# Exploring a minibinder for a DUF6406 domain-containing protein

The target is a DUF6406 domain-containing protein from a Streptomyces species.

Target sequence: MAFEEVRVNRGVVARARNGRIGGKGSTKATADRPARVQLALIPKDGDTREVVLGEGDTFELGGDTYQVAEIKHHSTWTVTLRLVQ

Starting binder sequence: SNKSYKYTDEKGDSVMATYFPNDDEYIVASMSKKGEMSEKEIKEMLKKAEKKYGVKFHRLEFMENN

Predicted complex (target, then binder):
């Protein structure tokens, strides 16, 4: 599978084209509020930074731009990140 | 791209409040090398973040680390 999509599970560090992305935490969706996730963005060079994102939000990692495509909650949570462009 | 406000203490523990305009709320995350921070500890550090940035947080929702 190419790096077009990156899937990040709770408590796991996933590989991306220009770094790594760790799953740190989440908030569940309710009738009034969409779900959000906390990710650690780990570039190949430079400091790790933390972001909180909802579906549709974008972020950069190593010159690549990703969009949060989907946040799923089951017995745990996962997030699907789509490389933009 | 949402605005975030972060405070890190001497131990390296931090809190971060991220504003979501569509819901007019702040999502609060904590980061600690030694384990989870209590809600009381997070709220105390959030007040320090408010002072640091000259803002008042409202409608706080706390990130779950599980």
């Amino acid at each position: 599978m190419a790096f077009e999509e990156v899937r990040v599970n709770r408590g796991v560090v996933a590989r991306a084209r220009n770094g790594r992305i760790g799953g740190k935490g989440s908030t569940k969706a309710t009738a009034d509020r969409p779900a959000r996730v906390q990710l650690a963005l780990i570039p190949k060079d430079g400091d790790t930074r933390e972001v909180v994102l909802g579906e549709g939000d974008t972020f950069e990692l190593g010159g690549d731009t990703y969009q949060v495509a989907e946040i799923k909650h089951h017995s745990t949570w996962t997030v699907t990140l789509r490389l933009v462009q | 791209s949402n605005k975030s406000y972060k405070y890190t203490d001497e131990k390296g523990d931090s809190v971060m409040a991220t504003y979501f305009p569509n819901d007019d709320e702040y999502i609060v995350a904590s980061m600690s090398k030694k384990g989870e921070m209590s809600e009381k500890e997070i709220k105390e550090m959030l007040k320090k973040a408010e002072k640091k940035y000259g803002v008042k947080f409202h409608r706080l929702e706390f990130m779950e680390n599980n």

Every structure and binding outcome here comes from computation, and none has been measured.

## A29P + N66R

The binder's A29, on strand 3, rests against target Q38, while its loop residue N66 makes backbone hydrogen bonds to target R10 and W77. Do these swaps tend to improve or spoil binding?

They are predicted to spoil it, so the starting design stays. The candidate has no reliable modelled position on the target. Proline lacks a backbone NH and may disrupt the strand, while arginine may be repelled by target R10.

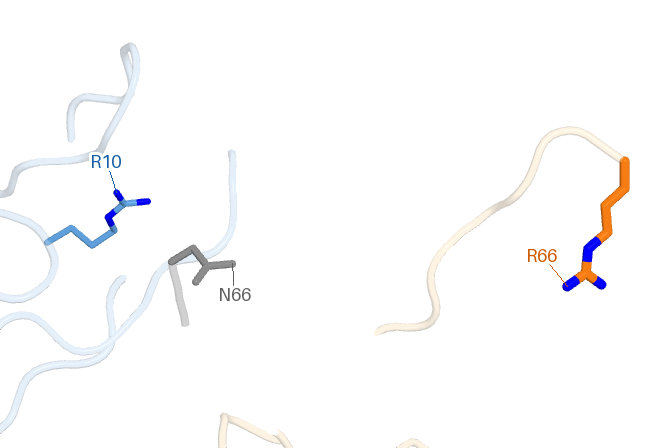
N66R near target R10, overlaid on the earlier design's pose, with the old side chain gray, the new one orange and the target residue blue. Throughout, dashed lines are the polar contacts of just the one model drawn; a bond that most other predictions lack is treated as absent in the text.

## T18I + E25N

Binder T18, on strand 2, grazes target V52. Binder E25, on strand 3, lies against target R33 and forms a salt bridge with R36. Does this candidate hold onto the target as well as before?

No, it is expected to hold on less well, and no dependable complex emerges. Removing a negative charge beside two arginines is a plausible cause, though T18I may contribute.

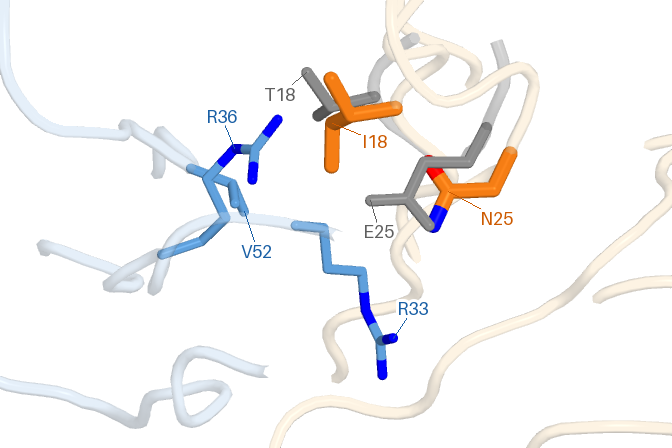
E25N and T18I with target R33, R36 and V52.

## F20H + M31A

Binder F20, on strand 2, nestles against target R36, V52 and L53, and binder M31, on strand 3, touches target E50. Do these swaps weaken binding?

Yes, in the prediction they do, and the binder's placement becomes uncertain. Histidine is more polar than phenylalanine and alanine much shorter than methionine, so both probably give up useful nonpolar contact.

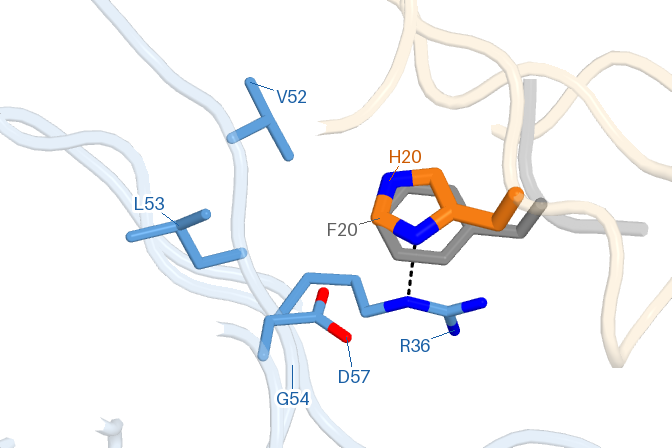
F20H among target R36, V52, L53, G54 and D57.

## D23F + E61Y

Binder D23, in a loop, forms a salt bridge with target R36. Binder E61, on strand 4, lies against target R33 and pairs with its charge. Is binding up, down or flat after these swaps?

Predicted binding is sharply up, making this the best design so far. Binder F23 now rests on target P34, and Y61 on target R33. Aromatic rings suit both proline rings and the flat end of arginine, and may offer more here than two salt bridges that compete with water. Neither swap can be credited alone.

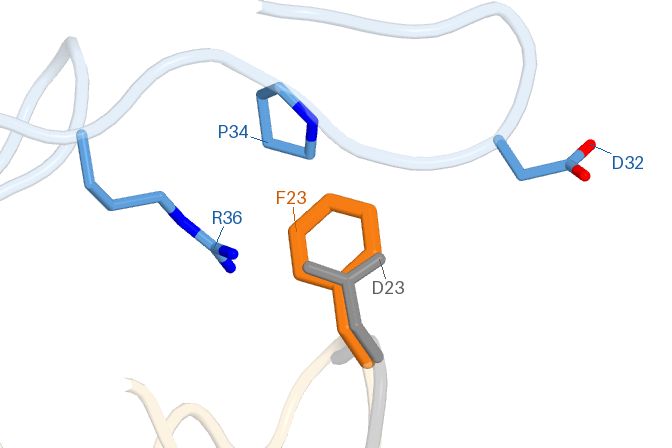
D23F beside target D32, P34 and R36.

## N22K + M63I

Both positions lie in binder loops. N22 has no lasting contact with the target, while M63 spreads across target G25, S26, T27, Q38 and V52. Does this candidate retain less affinity than the best design so far?

No, its computed affinity is higher, and both swaps carry forward. I63 covers a smaller patch, target G25, S26 and Q38. Elsewhere, target R33 gains a salt bridge from binder E25 and a hydrogen bond from binder Y61. The compact isoleucine may let the binder settle better, although K22 could also matter without a steady contact.

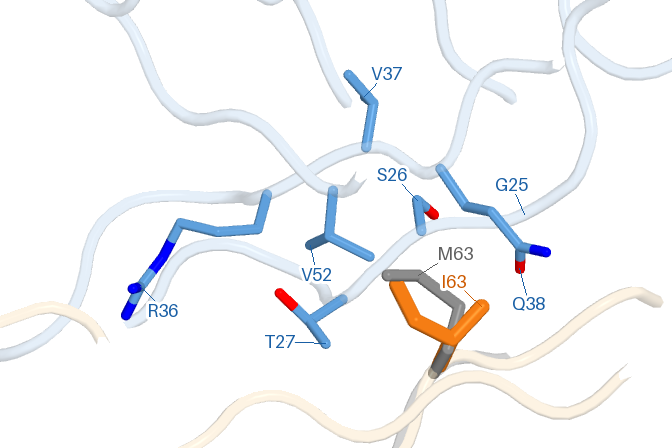
M63I with target G25, S26, T27, Q38 and V52.

## M16I + Y61E

Binder M16, on strand 2, touches target E50 and V51, and binder Y61 leans on target R33 and hydrogen-bonds to it. Would these swaps improve binding or spoil it?

The model suggests they spoil it, so neither is kept. I16 reaches only target E50, and E61 leaves target R33 to touch T27 and pair with R36. Binder F23 picks up target R33 and binder I27 picks up target T27, but binder T18 loses target V52. The new contacts apparently fail to repay the lost ones.

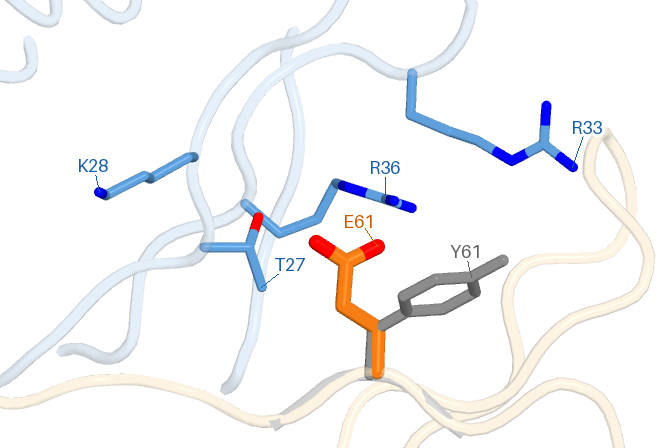
Y61E with target T27, K28, R33 and R36.

## M16R + F20Q

Along binder strand 2, M16 meets target E50 and V51, and F20 meets target R36, V52 and L53. Does the binder still hold on as well with both replaced?

No, its predicted hold is far weaker, with no convincing bound arrangement. Arginine could in principle pair with target E50, but making both side chains polar probably costs the strand its hydrophobic grip.

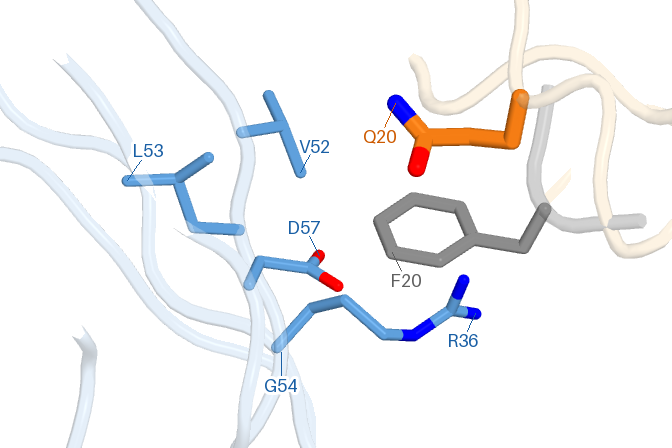
F20Q near target R36, V52 and L53.

## M16F + F20Q

Here phenylalanine replaces binder M16 next to target E50 and V51, and glutamine again replaces the binder ring lying on target R36, V52 and L53. Does this pairing weaken binding?

Yes, modelled binding falls steeply, again without a trustworthy pose. Charged and hydrophobic replacements at position 16 fare alike, which points toward the shared F20Q, though that swap is not tested alone.

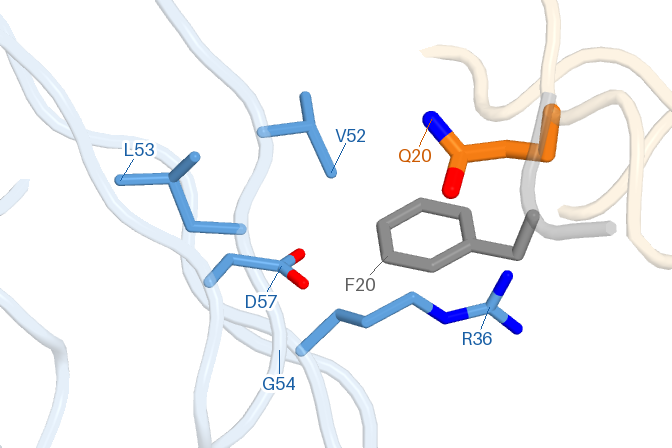
F20Q with target R36, V52, L53, G54 and D57.

## F20E + Y61Q

These swaps replace two binder rings: F20, against target R36, V52 and L53, and Y61, which touches and hydrogen-bonds to target R33. Does binding go up, go down or stay flat?

It goes far down in the prediction, and the complex is too uncertain to read. Glutamate is probably a poor partner for the target's valine and leucine, even with an arginine nearby. Losing the tyrosine may add to the cost.

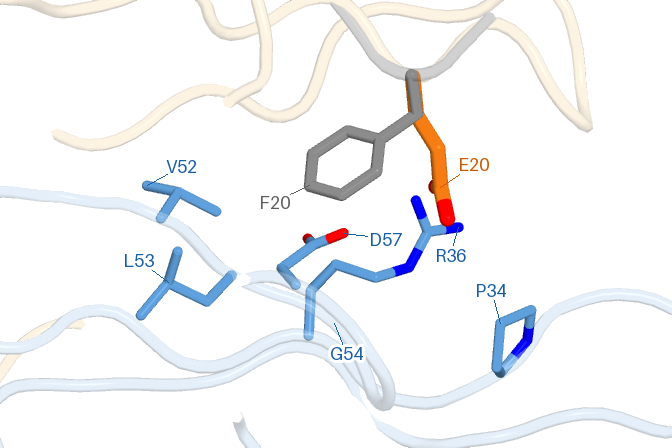
F20E overlaid on the earlier design's pose, near target R36, V52, L53 and D57.

## F62S + N66L

Binder F62, on strand 4, only brushes target S26 and T27, and binder N66 has a backbone hydrogen bond to target R10. Does this candidate keep less affinity than the best design so far?

Yes, it is predicted to keep much less. L66 preserves the backbone bond and S62 still brushes target T27, yet target R33 loses its salt bridge to binder E25 and its hydrogen bond to binder Y61. Perhaps F62 helps position its strand, though L66 could share the blame.

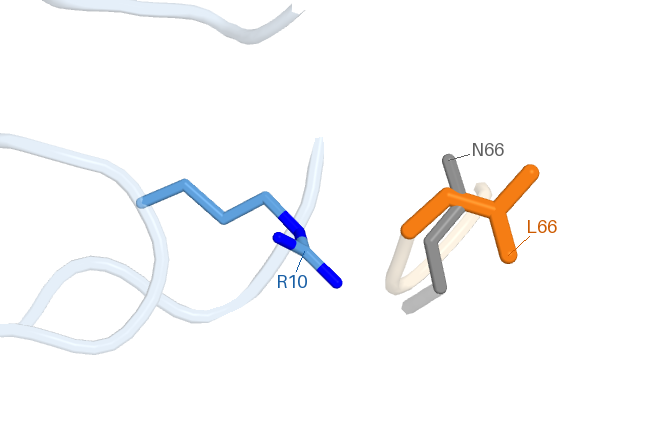
N66L beside target R10.

## F23D + Y61R

Binder F23 lies against target P34 and R36, while binder Y61 rests on target R33 and hydrogen-bonds to it. Do charged replacements tend to improve or spoil binding?

They seem to do neither in the model, so the best design so far is unchanged. D23 touches target P34 and restores the salt bridge to R36. R61 contacts target T27 and R33, hydrogen-bonding to T27 and the backbones of K28 and P34, and binder R59 also reaches target R33. These gains may offset the lost rings and the repulsion between R61 and target R33 and R36.

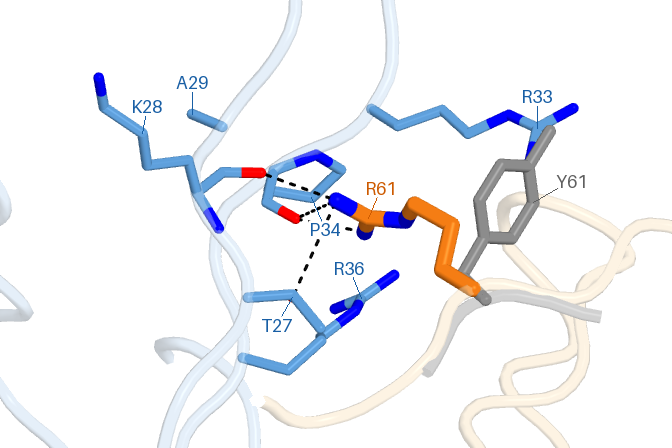
Y61R among target T27, K28, R33, P34 and R36.

## N2H + E25Q

Binder N2, in a loop, hydrogen-bonds to target D57, and binder E25 forms salt bridges with target R33 and R36. Does this candidate hold on as well as before?

No, it is expected to hold on far less well. H2 keeps the bond to target D57 and rests against it. Q25 touches target R33 and hydrogen-bonds to R36 and the D32 backbone, while binder Y61 loses its hydrogen bond to target R33. Glutamine is close to glutamate in shape, so the missing charge is the likeliest explanation.

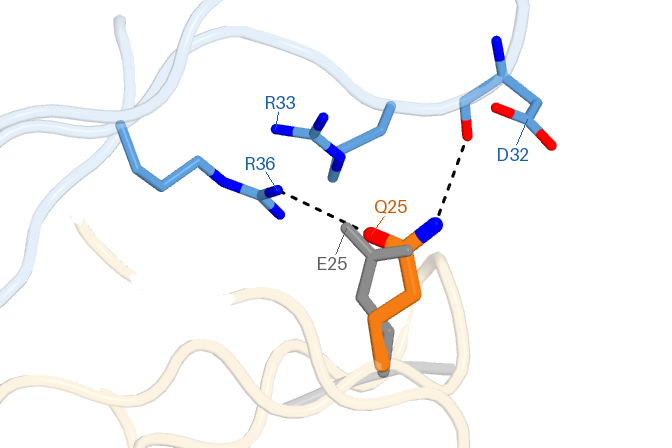
E25Q with target D32, R33 and R36.

## E25W + I63Y

Binder E25 pairs with target R33 and R36, and binder I63 sits against target G25, S26 and Q38. Do aromatic side chains at both positions weaken binding?

Yes, computed binding is much weaker, and the binder finds no clear seat on the target. Tryptophan cannot form the salt bridges, and tyrosine may be too bulky so near the target's backbone.

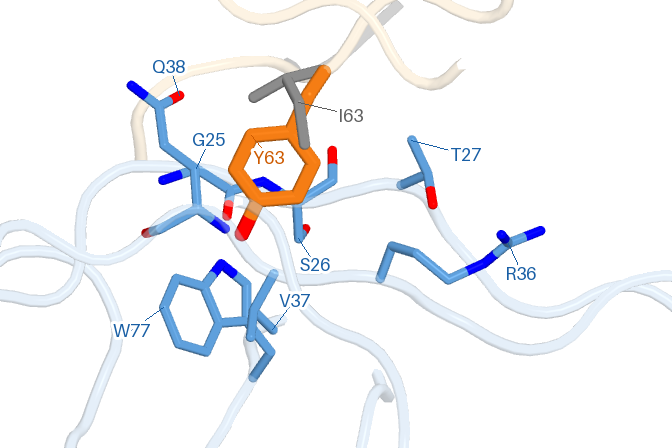
I63Y overlaid on the earlier design's pose, by target G25, S26, T27 and Q38.

## E44K + N65K

Binder E44, on helix 1, makes no consistent target contact, and binder N65, in a loop, skims target K24, G25 and Q38. Does this candidate have less affinity than the best design so far?

No, it is predicted to have more, and both swaps carry forward. K44 still makes no steady contact and K65 skims the same residues, so the contacts do not explain the gain.

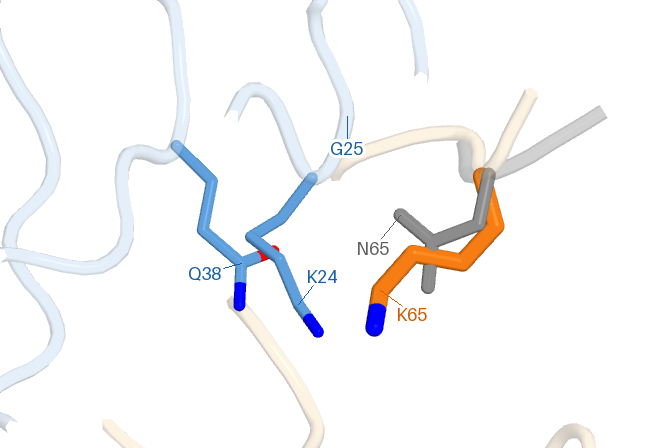
N65K near target K24, G25 and Q38.

## I63F + E64Q

Binder I63 now touches target G25, S26, T27 and Q38, and its loop neighbour E64 shares a backbone-to-backbone hydrogen bond with target S26. Are these swaps likely to improve binding or spoil it?

They spoil predicted binding badly. F63 additionally reaches target R36, V37 and V52, but Q64 has no lasting contact and binder F23 loses target R36. The larger ring may pry the loop away from the target's strand, so touching more residues need not mean fitting better.

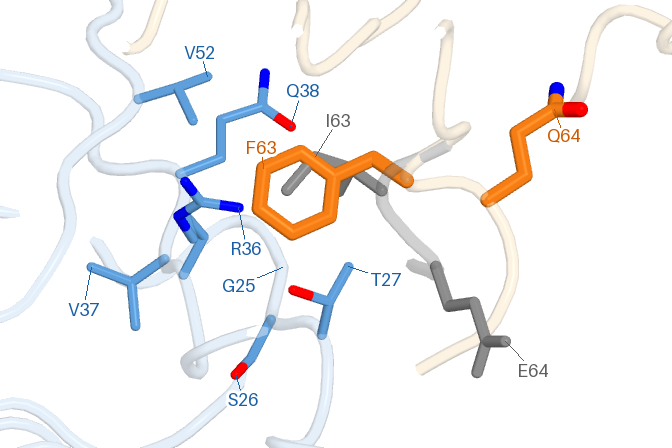
I63F and E64Q with target G25, S26, T27, R36, V37, Q38 and V52.

## A29I + N66V

Binder A29 meets target Q38, and binder N66 now rests on target R10 and W77, with a hydrogen bond to W77. Does the binder hold on as firmly after these swaps?

No, its modelled hold is far weaker. I29 adds target V52 and binder I27 gains target T27, but binder M16 loses target E50 and V51. V66 touches target R10 and G11, leaving W77. Extra bulk at 29 may lift the neighbouring strand, and valine's side chain cannot hydrogen-bond.

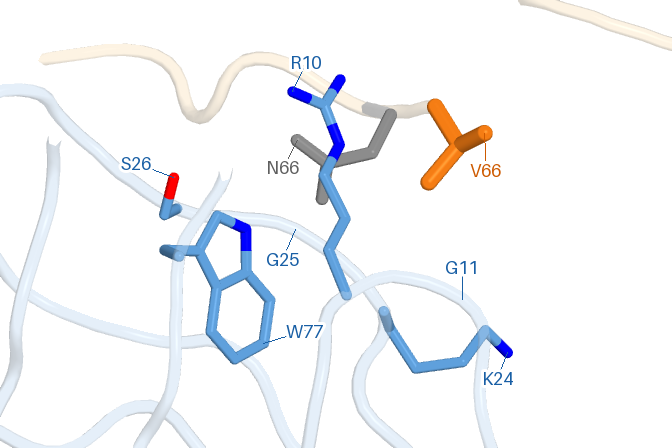
N66V near target R10, G11 and W77.

## Y61W + E64L

Binder Y61 touches and hydrogen-bonds to target R33, while binder E64 pairs its backbone with that of target S26. Is binding up, down or flat with these swaps?

It is down, according to the model. W61 stays against target R33 without the hydrogen bond, and L64 keeps its backbone bond while touching target K28. Binder I27 gains target T27, but binder F23 loses target R36. The bigger ring may fit less well beside these arginines, though the leucine's effect cannot be separated.

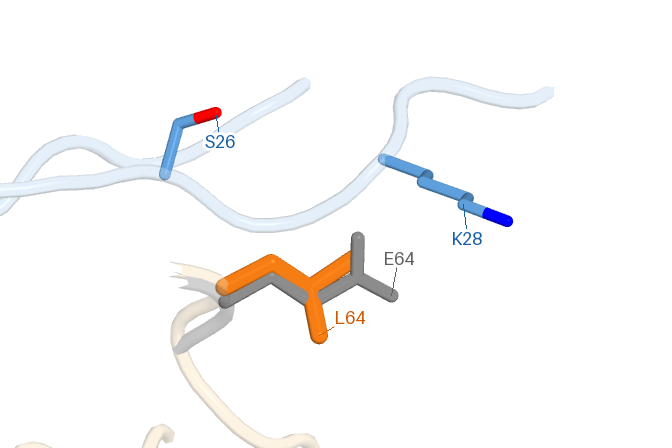
E64L with target S26 and K28.

## T18E + F23M

Binder T18 sits against target V52, and binder F23 against target P34 and R36. Does this candidate retain less affinity than the best design so far?

Yes, its predicted affinity is far lower, and no reliable complex appears. A charge against valine is a likely cost. Since an earlier candidate tolerates aspartate at 23 alongside Y61R, suspicion falls more on T18E, without clearing F23M.

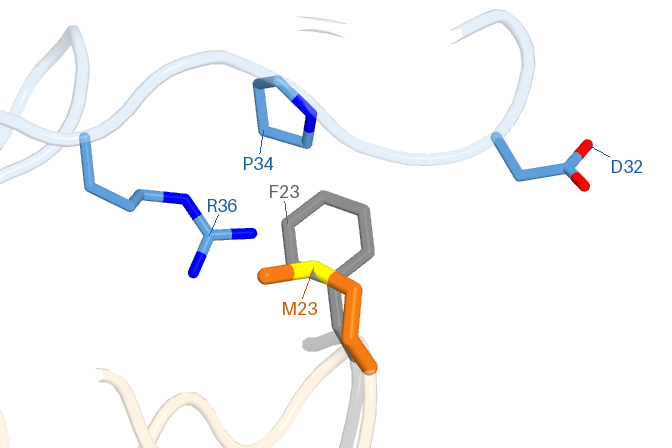
F23M overlaid on the earlier design's pose, beside target D32, P34 and R36.

## N2E + E64Q

Binder N2 hydrogen-bonds to target D57, and binder E64 links backbones with target S26. Do these swaps tend to improve or spoil binding?

They are expected to spoil it, and neither is kept. E2 puts a negative charge near target D57, probably causing repulsion, while binder T18 loses target V52 and binder F23 loses target R36. Q64 keeps the backbone bond here, suggesting that its earlier loss depends on I63F.

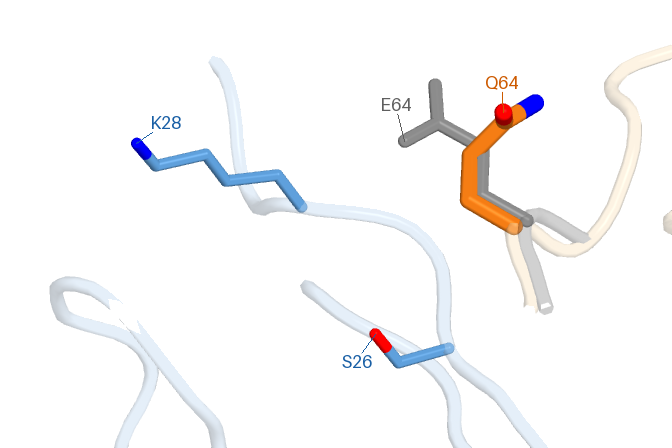
E64Q beside target S26 and K28.

## The resulting design: N22K + D23F + E44K + E61Y + M63I + N65K

The best design overall is predicted to bind far better than the start, and its interface is modelled with confidence.

Final binder sequence: SNKSYKYTDEKGDSVMATYFPKFDEYIVASMSKKGEMSEKEIKKMLKKAEKKYGVKFHRLYFIEKN

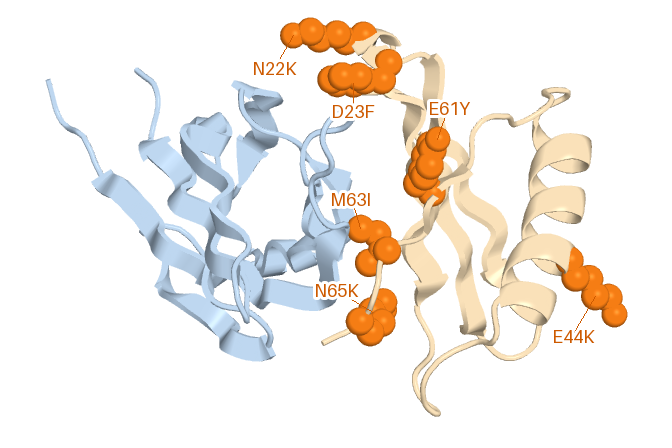
The final complex, with the target pale blue, the binder pale orange and side chains that differ from the start as orange spheres.

## What this target wants from a binder

Because the swaps come in pairs, preferences at single positions are inferences. The predictions favor a largely nonpolar binder sheet over target Q38 and E50 through L53. Binder F20 appears central, supported by M16, T18, I27, M31 and a small alanine at 29.

Around target R33, P34 and R36, they favor a negative charge at binder position 25, with phenylalanine at 23 and tyrosine at 61. Aspartate at 23 with arginine at 61 is a comparable alternative. In the binder's tail, they favor compact isoleucine at 63, a backbone at 64 that pairs with target S26, and asparagine at 66 by target R10 and W77. Keeping binder F62 also looks useful, and the lysines at 22, 44 and 65 accompany predicted gains without a clear contact role.

The predictions argue against polar replacements for binder F20, a neutral residue at 25, proline or extra bulk at 29, aromatic rings at 63, and negative charges at 18 or 2, which face target V52 and D57 respectively.